# Side-chain changes in a nanobody designed against the enamine deaminase RidA

A site that mixes opposite charges with exposed backbone poses a hard chemical problem, because polar groups that lose their water need new partners. On the enamine deaminase RidA from Pseudomonadota, a helix bearing glutamate, lysine, arginine and histidine lies beside glycine-rich loops. The binder that must accommodate both is a 126-residue nanobody.

Target sequence: MTDIKRFDTDLRMSQAVVHAQTVYLAGQCGTAHAPIDVQTREALAKVDHHLAAVGSDKTWLLTVTIWLVSIVDYDAVNTVWDAWMPPGAAPARSCGEVQIGGDGYDIEIICTAALP

Starting nanobody: EVQLVESGGGLVQPGGSLRLSCAASGRIPSFQDMAWYRQAPGKGRELVAGITAFDYTKYADSVKGRFTISRDNAKNTLYLQMNSLRPEDTAVYYCAAEGKIPARDDLDDEDDFDYWGQGTLVTVSS

Predicted starting complex, target first:
Amino acid sequence: MTDIKRFDTDLRMSQAVVHAQTVYLAGQCGTAHAPIDVQTREALAKVDHHLAAVGSDKTWLLTVTIWLVSIVDYDAVNTVWDAWMPPGAAPARSCGEVQIGGDGYDIEIICTAALP
Amino acid sequence: EVQLVESGGGLVQPGGSLRLSCAASGRIPSFQDMAWYRQAPGKGRELVAGITAFDYTKYADSVKGRFTISRDNAKNTLYLQMNSLRPEDTAVYYCAAEGKIPARDDLDDEDDFDYWGQGTLVTVSS
């Protein structure tokens, strides 16, 4: 039986879950009401943090789903994303318009990754 | 366990300056938000300035351009430089820090902060 490892767990959720050499991250947001480029950089930095904590990194990303409150932010988000993404390591990415839970959050980034 | 101790408060004339310090005893992880809140007599506690783990800063409108938040991670110290002080800045100032890196940050939400100092009084008297 393959163990499930949970990281930074509270009563409602874990920030990361590892099972069968795959990492599942909780959705990451930035600071409420901050500009979209700030929220995007913050969310991506949290992705980097949580991957590192379990022994992975962004070159091992498998899937990324990006929720935007408004598609008008798409180009601004991509500017930050393109600067963050290592050449040759782009994951399977989806991006769409979604009403995000909580007030003032304009982006949420949901990732899975492999363990090296 | 983290303890936060504020210092630098006092009595100052309008137009004066003060620099508040918040020393952390214990270990503050590098990915935690910190903030200064204040509470005037008879009012609720309100955000003055916050700084996220990723160096985004936010200021209350009433202090923007006059106050500057900063931190020195090597000294585990948070600072608030307060310039052009006004009588309405009179309050007890509190240092606050998160205990975890939340998926959702809100510097205005007091419930996001797990550690609080006892406060330092700033009095701006005409």

All structures and outcomes here come from computation, and none from an assay. Residues are numbered sequentially along each chain, not by an antibody scheme, and CDR1 to CDR3 are the nanobody's binding loops. Each mutant is built from and compared with the running best, initially the starting nanobody.

1. T52H replaces a CDR2 threonine that hydrogen-bonds to Glu42 on the target helix. Within the binder, this change decreases predicted affinity for the target. The mutant has no reliable modelled placement, but a histidine ring may be too bulky to stand in for the hydroxyl.

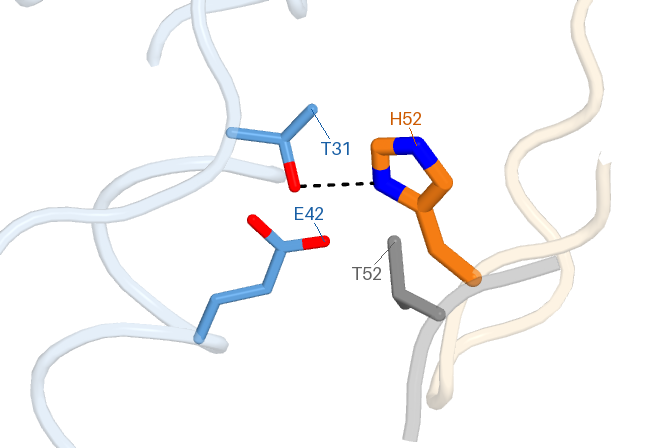
T52H is shown near target Thr31 and Glu42, with the old side chain gray, the new one orange and target residues blue. These views use one predicted model apiece and draw its polar contacts as dashes; the text goes by what most predictions agree on, which may be fewer bonds.

2. D106W alters a CDR3 aspartate that rests against Ala32 in a target loop. Should it be adopted, the target is expected to be held far more weakly. No dependable binding geometry emerges. One small contact hardly explains the loss, so the aspartate may also help shape CDR3.

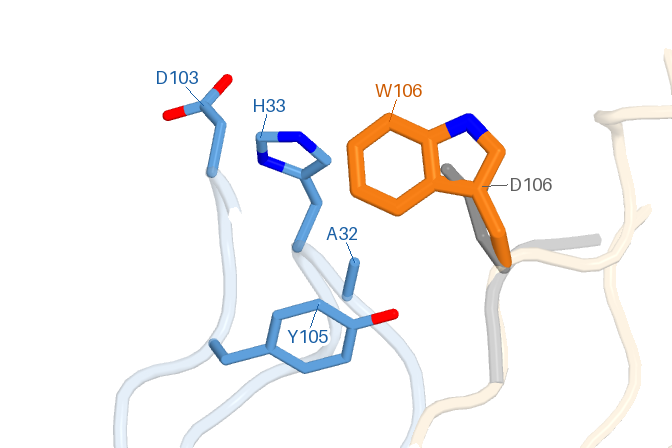
D106W is shown with target Ala32, His33, Asp103 and Tyr105.

3. F54R removes a CDR2 ring that lies across target Glu42, Ala45 and Lys46. With F54R, the nanobody is predicted to be a much poorer binder than the running best. Its new contacts are uncertain. Arginine could in principle pair with the glutamate, but it probably covers the helix less well and brings positive charge near the lysine.

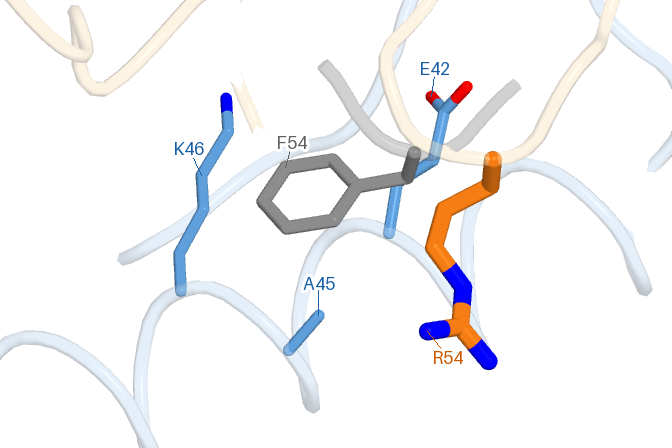
F54R is shown with target Glu42, Ala45 and Lys46.

4. F31S+I101D+D105T spans CDR1 and CDR3. Binder Phe31 has no steady contact, while Ile101 leans on target Lys46 and His49. Binder Asp105 forms a salt bridge with target Lys46, touches Thr31, and makes backbone hydrogen bonds with Gly30, Ala32 and Tyr105. Engineered into the running best, the changes greatly loosen predicted binding and leave the complex ill-defined. Losing the salt bridge is a plausible cause, though its share cannot be separated.

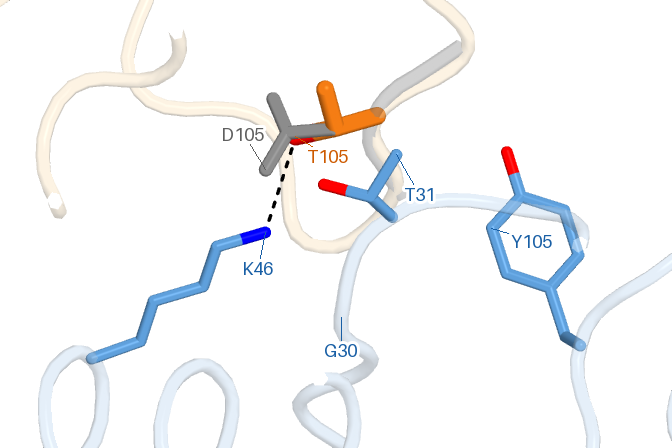
D105T is shown with target Gly30, Thr31, Lys46 and Tyr105.

5. Y56S+I101L+L107I changes three packing residues. In CDR2, Tyr56 covers target Thr31, Ala34, Pro35 and Val38; in CDR3, Ile101 meets target Lys46 and His49, and Leu107 meets target Thr31. If these changes are introduced, binding is predicted to weaken sharply. The mutant cannot be placed with confidence. Removing the ring is the most drastic change chemically, but either isomer swap could contribute.

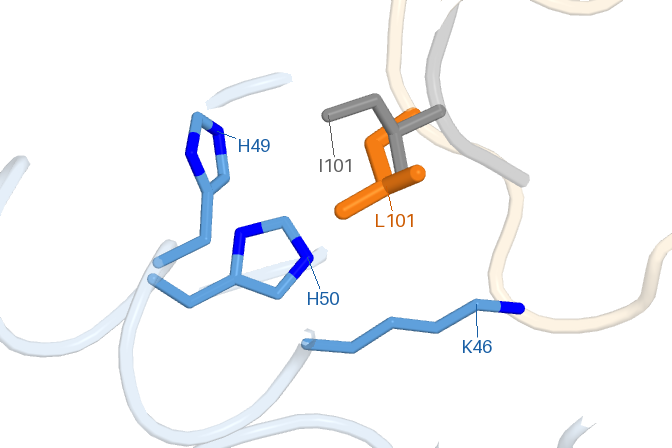
I101L is shown with target Lys46, His49 and His50.

6. T52N+F54I+L107V alters the binder's hydrogen-bond partner for target Glu42, its ring on the target helix and its leucine on target Thr31. Applied to the running best, the combination strongly disfavors modelled binding. No clear contacts can be assigned. Two smaller hydrophobic side chains may cover too little surface, and the amide may be a poor substitute for the hydroxyl.

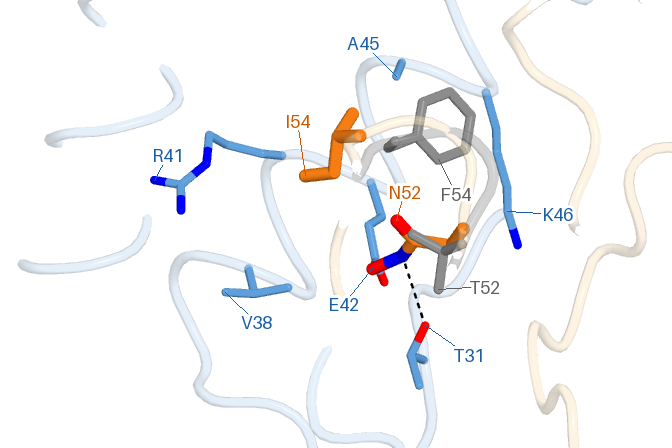
F54I+T52N is shown with target Thr31, Val38, Arg41, Glu42, Ala45 and Lys46.

7. F31H+R104N+D106E includes CDR3 Arg104, which lies against target Cys29 and Tyr105, hydrogen-bonds to the Gly101 backbone and forms a salt bridge with Glu108. Binder Phe31 has no steady partner, and Asp106 touches target Ala32. Within the binder, these changes greatly decrease predicted affinity. The arrangement is unresolved. Asparagine is neutral and probably too short to replace the arginine, although the other changes may matter too.

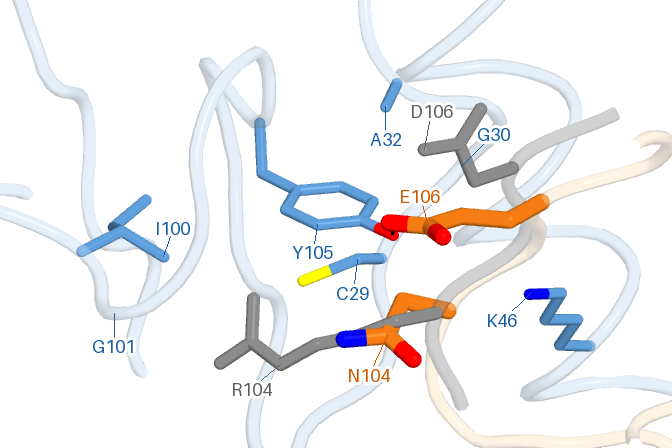
R104N+D106E is shown with target Cys29, Gly30, Ala32, Lys46, Ile100, Gly101 and Tyr105.

8. T52S removes a methyl group from the CDR2 threonine bonded to target Glu42. Should it be adopted, the target is expected to be held more tightly. Serine keeps the hydrogen bond and adds contact with target Thr31. Nearby, binder Ala53 gains packing and a backbone hydrogen bond with target Glu42, and binder Phe54 reaches target Arg41. The smaller side chain may let CDR2 settle closer, and T52S is carried forward.

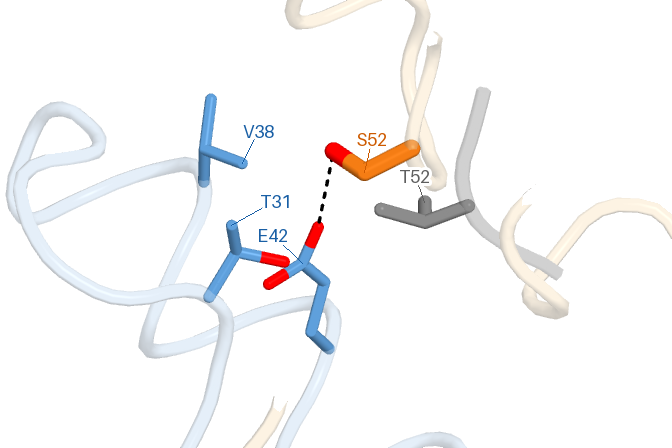
T52S is shown with target Thr31, Val38 and Glu42.

9. D106T changes the CDR3 aspartate that, in the running best, only grazes target Tyr105. The mutant is predicted to be a much poorer binder, with no trustworthy placement. The contacts do not explain this. Since compact threonine fares as badly as tryptophan, the aspartate's charge or backbone preferences probably matter more than its size.

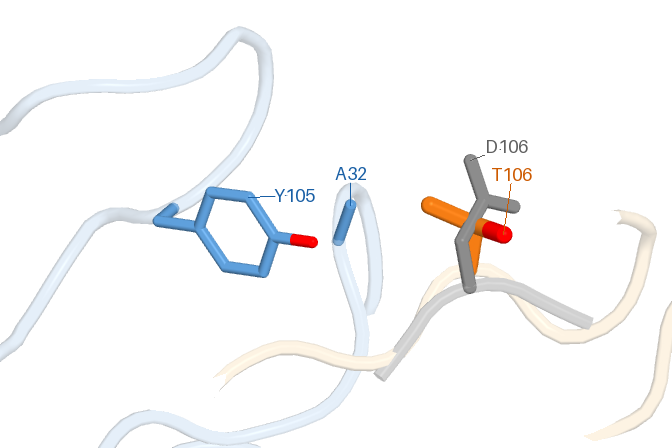
D106T is shown with target Ala32 and Tyr105.

10. R104L replaces only the CDR3 arginine that engages target Cys29, Gly101, Tyr105 and Glu108. Engineered into the running best, it severely loosens predicted binding. The new contacts cannot be established. Leucine offers nonpolar surface but neither a salt bridge nor a side-chain hydrogen bond, which suggests that this spot needs the arginine's reach and charged tip.

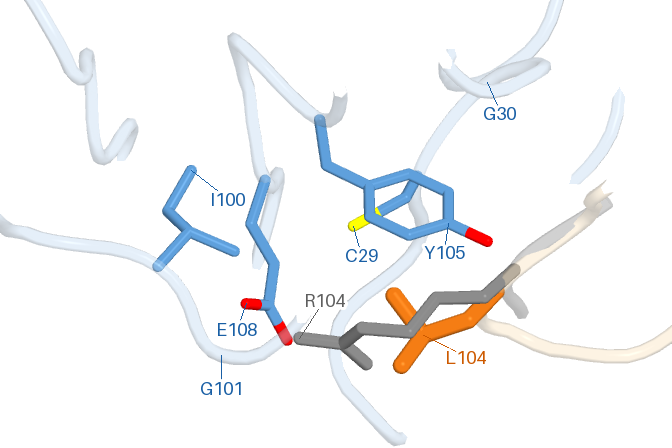
R104L is shown with target Cys29, Gly30, Ile100, Gly101, Tyr105 and Glu108.

11. Y56A+A103V+L107P includes CDR3 Ala103, whose backbone hydrogen-bonds to target Cys29 and Lys46. Binder Tyr56 covers target Thr31, Ala34, Pro35 and Val38, and binder Leu107 also touches that threonine. If the three changes are introduced, binding is expected to weaken greatly. No convincing complex results. The lost ring, the branched valine or proline's backbone constraint could each be responsible.

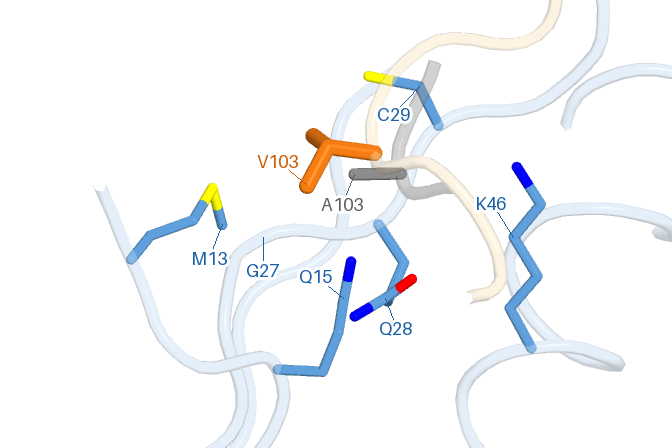
A103V is shown with target Met13, Gln15, Gly27, Gln28, Cys29 and Lys46.

12. Y56S, now alone, removes the CDR2 ring from target Thr31, Ala34, Pro35 and Val38. Applied to the running best, it strongly disfavors predicted binding. The binder's position becomes uncertain. Serine retains a hydroxyl but presumably cannot span this largely nonpolar patch, a shortfall that could also account for mutants 5 and 11.

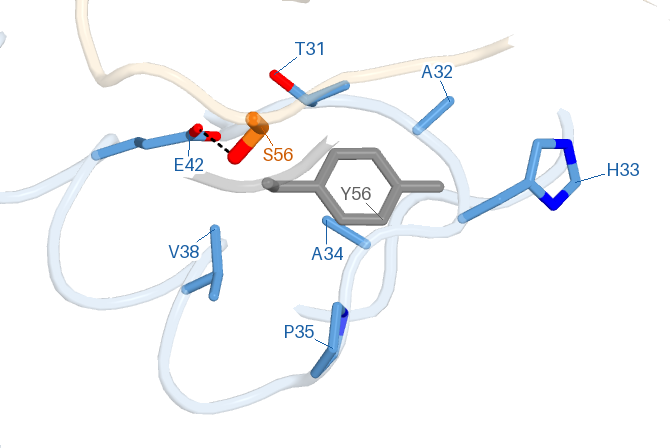
Y56S is shown with target Thr31, Ala32, His33, Ala34, Pro35, Val38 and Glu42.

13. P102R replaces a CDR3 proline whose backbone hydrogen-bonds to target Lys46. Within the binder, this change increases predicted affinity. Arginine keeps that bond and adds no contact, so its own interactions do not explain the gain. Binder Ala53 loses its packing and hydrogen bond with target Glu42, while binder Asp105 no longer sits close to that like-charged glutamate. A small rearrangement may therefore ease repulsion. P102R joins T52S in the running best.

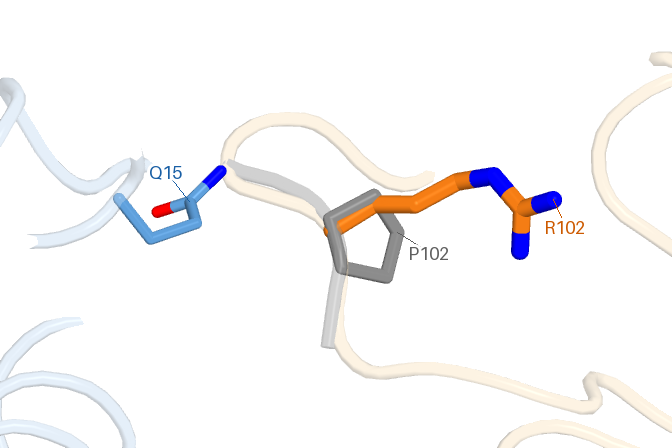
P102R is shown with target Gln15.

14. D106L puts a nonpolar side chain in place of the CDR3 aspartate, which again rests on target Ala32. Should it be adopted, the target is expected to be held more weakly. Leucine only brushes target Ala32 and Tyr105. It resembles aspartate in shape, so the loss suggests a role for the carboxylate, perhaps in keeping the loop solvated and suitably folded.

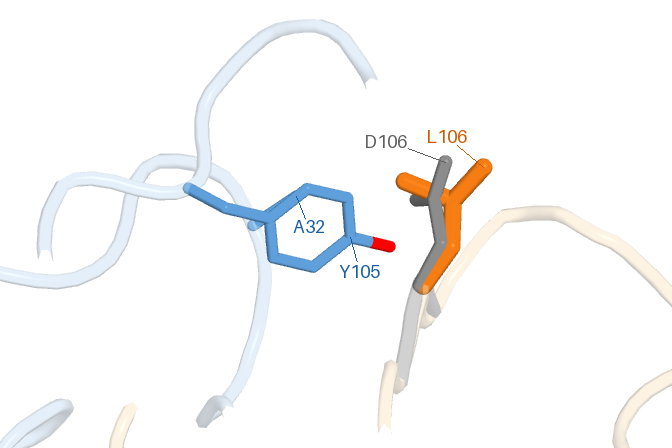
D106L is shown with target Ala32 and Tyr105.

15. Y56I replaces the CDR2 tyrosine that now covers target Thr31, Ala34 and Pro35 and hydrogen-bonds to the His33 backbone. With Y56I, the nanobody is predicted to be a far poorer binder than the running best. It lacks a well-defined binding mode. Hydrophobicity alone seems insufficient here, as isoleucine has neither the flat face nor the polar tip of tyrosine.

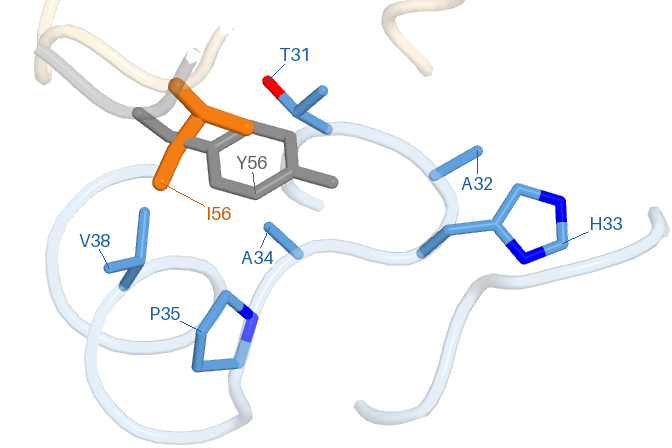
Y56I is shown with target Thr31, Ala32, His33, Ala34, Pro35 and Val38.

16. D33L+A103P+D112Y changes CDR1 Asp33, which skims target Thr31, and two CDR3 residues. Of these, Ala103 bonds through its backbone to target Cys29 and Lys46, and Asp112 has no steady contact. Engineered into the running best, the changes tighten predicted binding. Binder Pro103 keeps the bond to target Cys29, loses the one to Lys46 and settles against Met13 and Gln15. Binder Leu33 and Tyr112 only graze target Thr31 and Tyr105, respectively. Binder Phe54 gains a backbone hydrogen bond to target Glu42, and Tyr56 gains packing with target His33. Proline may fill space and stiffen the loop, but removing two negative charges could also help. All three changes are carried forward.

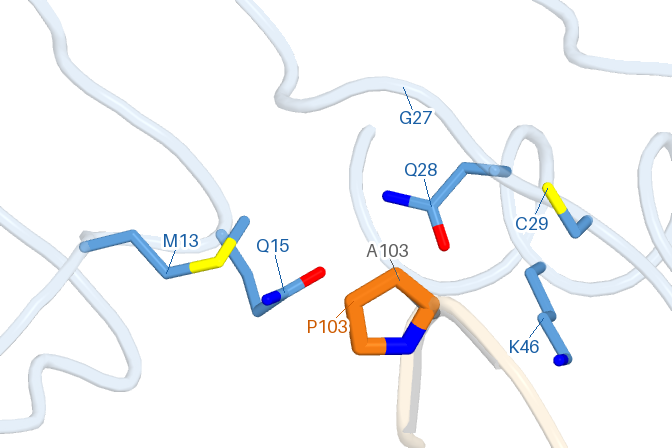
A103P is shown with target Met13, Gln15, Gly27, Gln28, Cys29 and Lys46.

17. I101L moves the branch point of the CDR3 side chain lying on target Lys46 and His49. If it is introduced, binding is predicted to weaken. Leucine keeps both contacts and adds target His50, so lost contacts are not the explanation. Branching next to the backbone may help isoleucine hold the loop in shape.

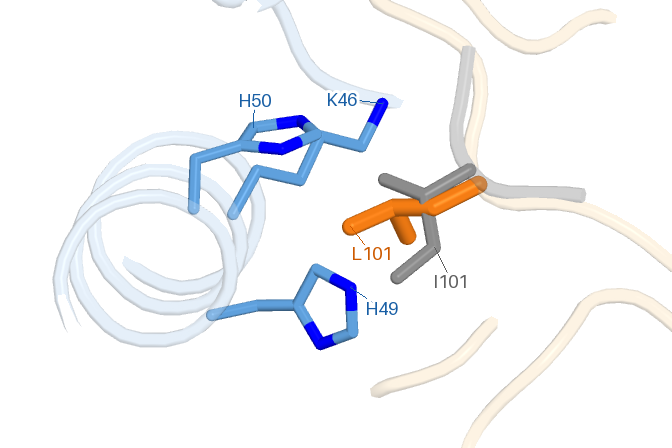
I101L is shown beside target Lys46, His49 and His50.

18. A53H+F54T+P103L spans CDR2 and CDR3. Binder Ala53 scarcely reaches target Glu42, while Phe54 covers target Arg41, Glu42 and Ala45 and bonds to the glutamate through its backbone. Binder Pro103 meets target Met13, Gln15 and Cys29. Applied to the running best, the set strongly disfavors modelled binding. His53 and Thr54 both touch target Glu42, the latter with a hydrogen bond, and Leu103 keeps proline's contacts while regaining the backbone bond to target Lys46. Binder Tyr56 trades target His33 for Val38, and the Ile101 backbone bonds to target Gln15, but binder Ser52 and Asp105 lose their packing with target Thr31. Poorer coverage of the helix and loop may outweigh the additions, though no single change can be blamed.

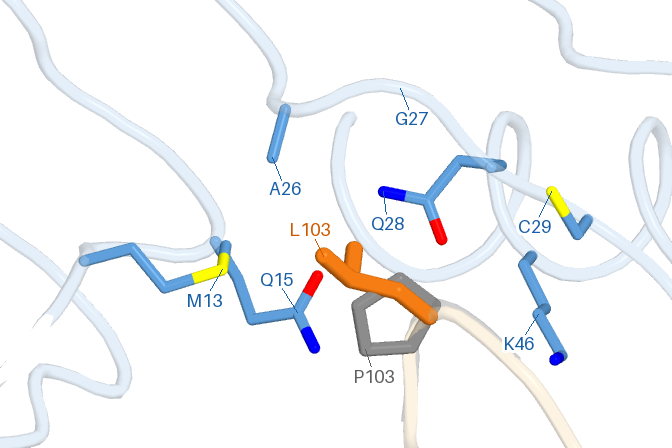
P103L is shown with target Met13, Gln15, Ala26, Gly27, Gln28, Cys29 and Lys46.

The best design overall is mutant 16, which carries D33L+T52S+P102R+A103P+D112Y. It is predicted to bind far better than the starting nanobody, and its interface is modelled with confidence.

Final sequence: EVQLVESGGGLVQPGGSLRLSCAASGRIPSFQLMAWYRQAPGKGRELVAGISAFDYTKYADSVKGRFTISRDNAKNTLYLQMNSLRPEDTAVYYCAAEGKIRPRDDLDDEDYFDYWGQGTLVTVSS

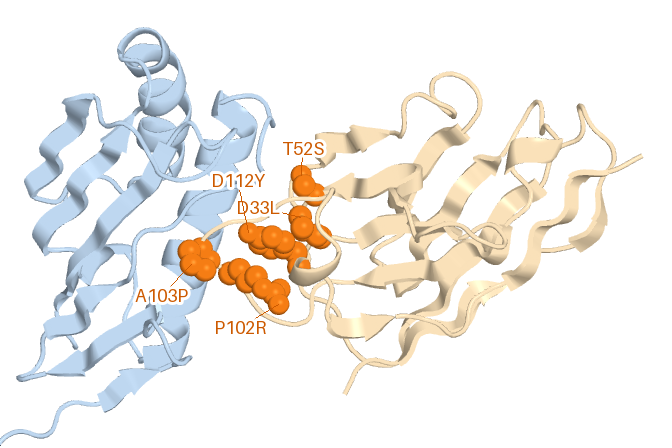
The final complex is shown with the target pale blue, the binder pale orange and the side chains that differ from the start as orange spheres.

Against this site, the predictions favor two aromatic residues and a small hydroxyl in CDR2. Binder Phe54 covers the target helix, Tyr56 covers the target loop around Pro35, and Ser52 hydrogen-bonds to target Glu42. In CDR3 they favor complementary charges, with binder Arg104 paired to target Glu108 and binder Asp105 to target Lys46, although the aspartate is never changed alone. Backbone hydrogen bonds to target Cys29, Gly30 and Ala32 supply partners for the exposed loop.

Around these anchors, the predictions prefer binder Ile101, Arg102 and Asp106, along with Pro103 when accompanied by Leu33 and Tyr112. They disfavor bulk at binder position 52, nonaromatic replacements at 54 or 56, and shorter, neutral side chains at 104. They also discourage treating Ile101 as interchangeable with leucine, or Asp106 as expendable because it touches so little of the target.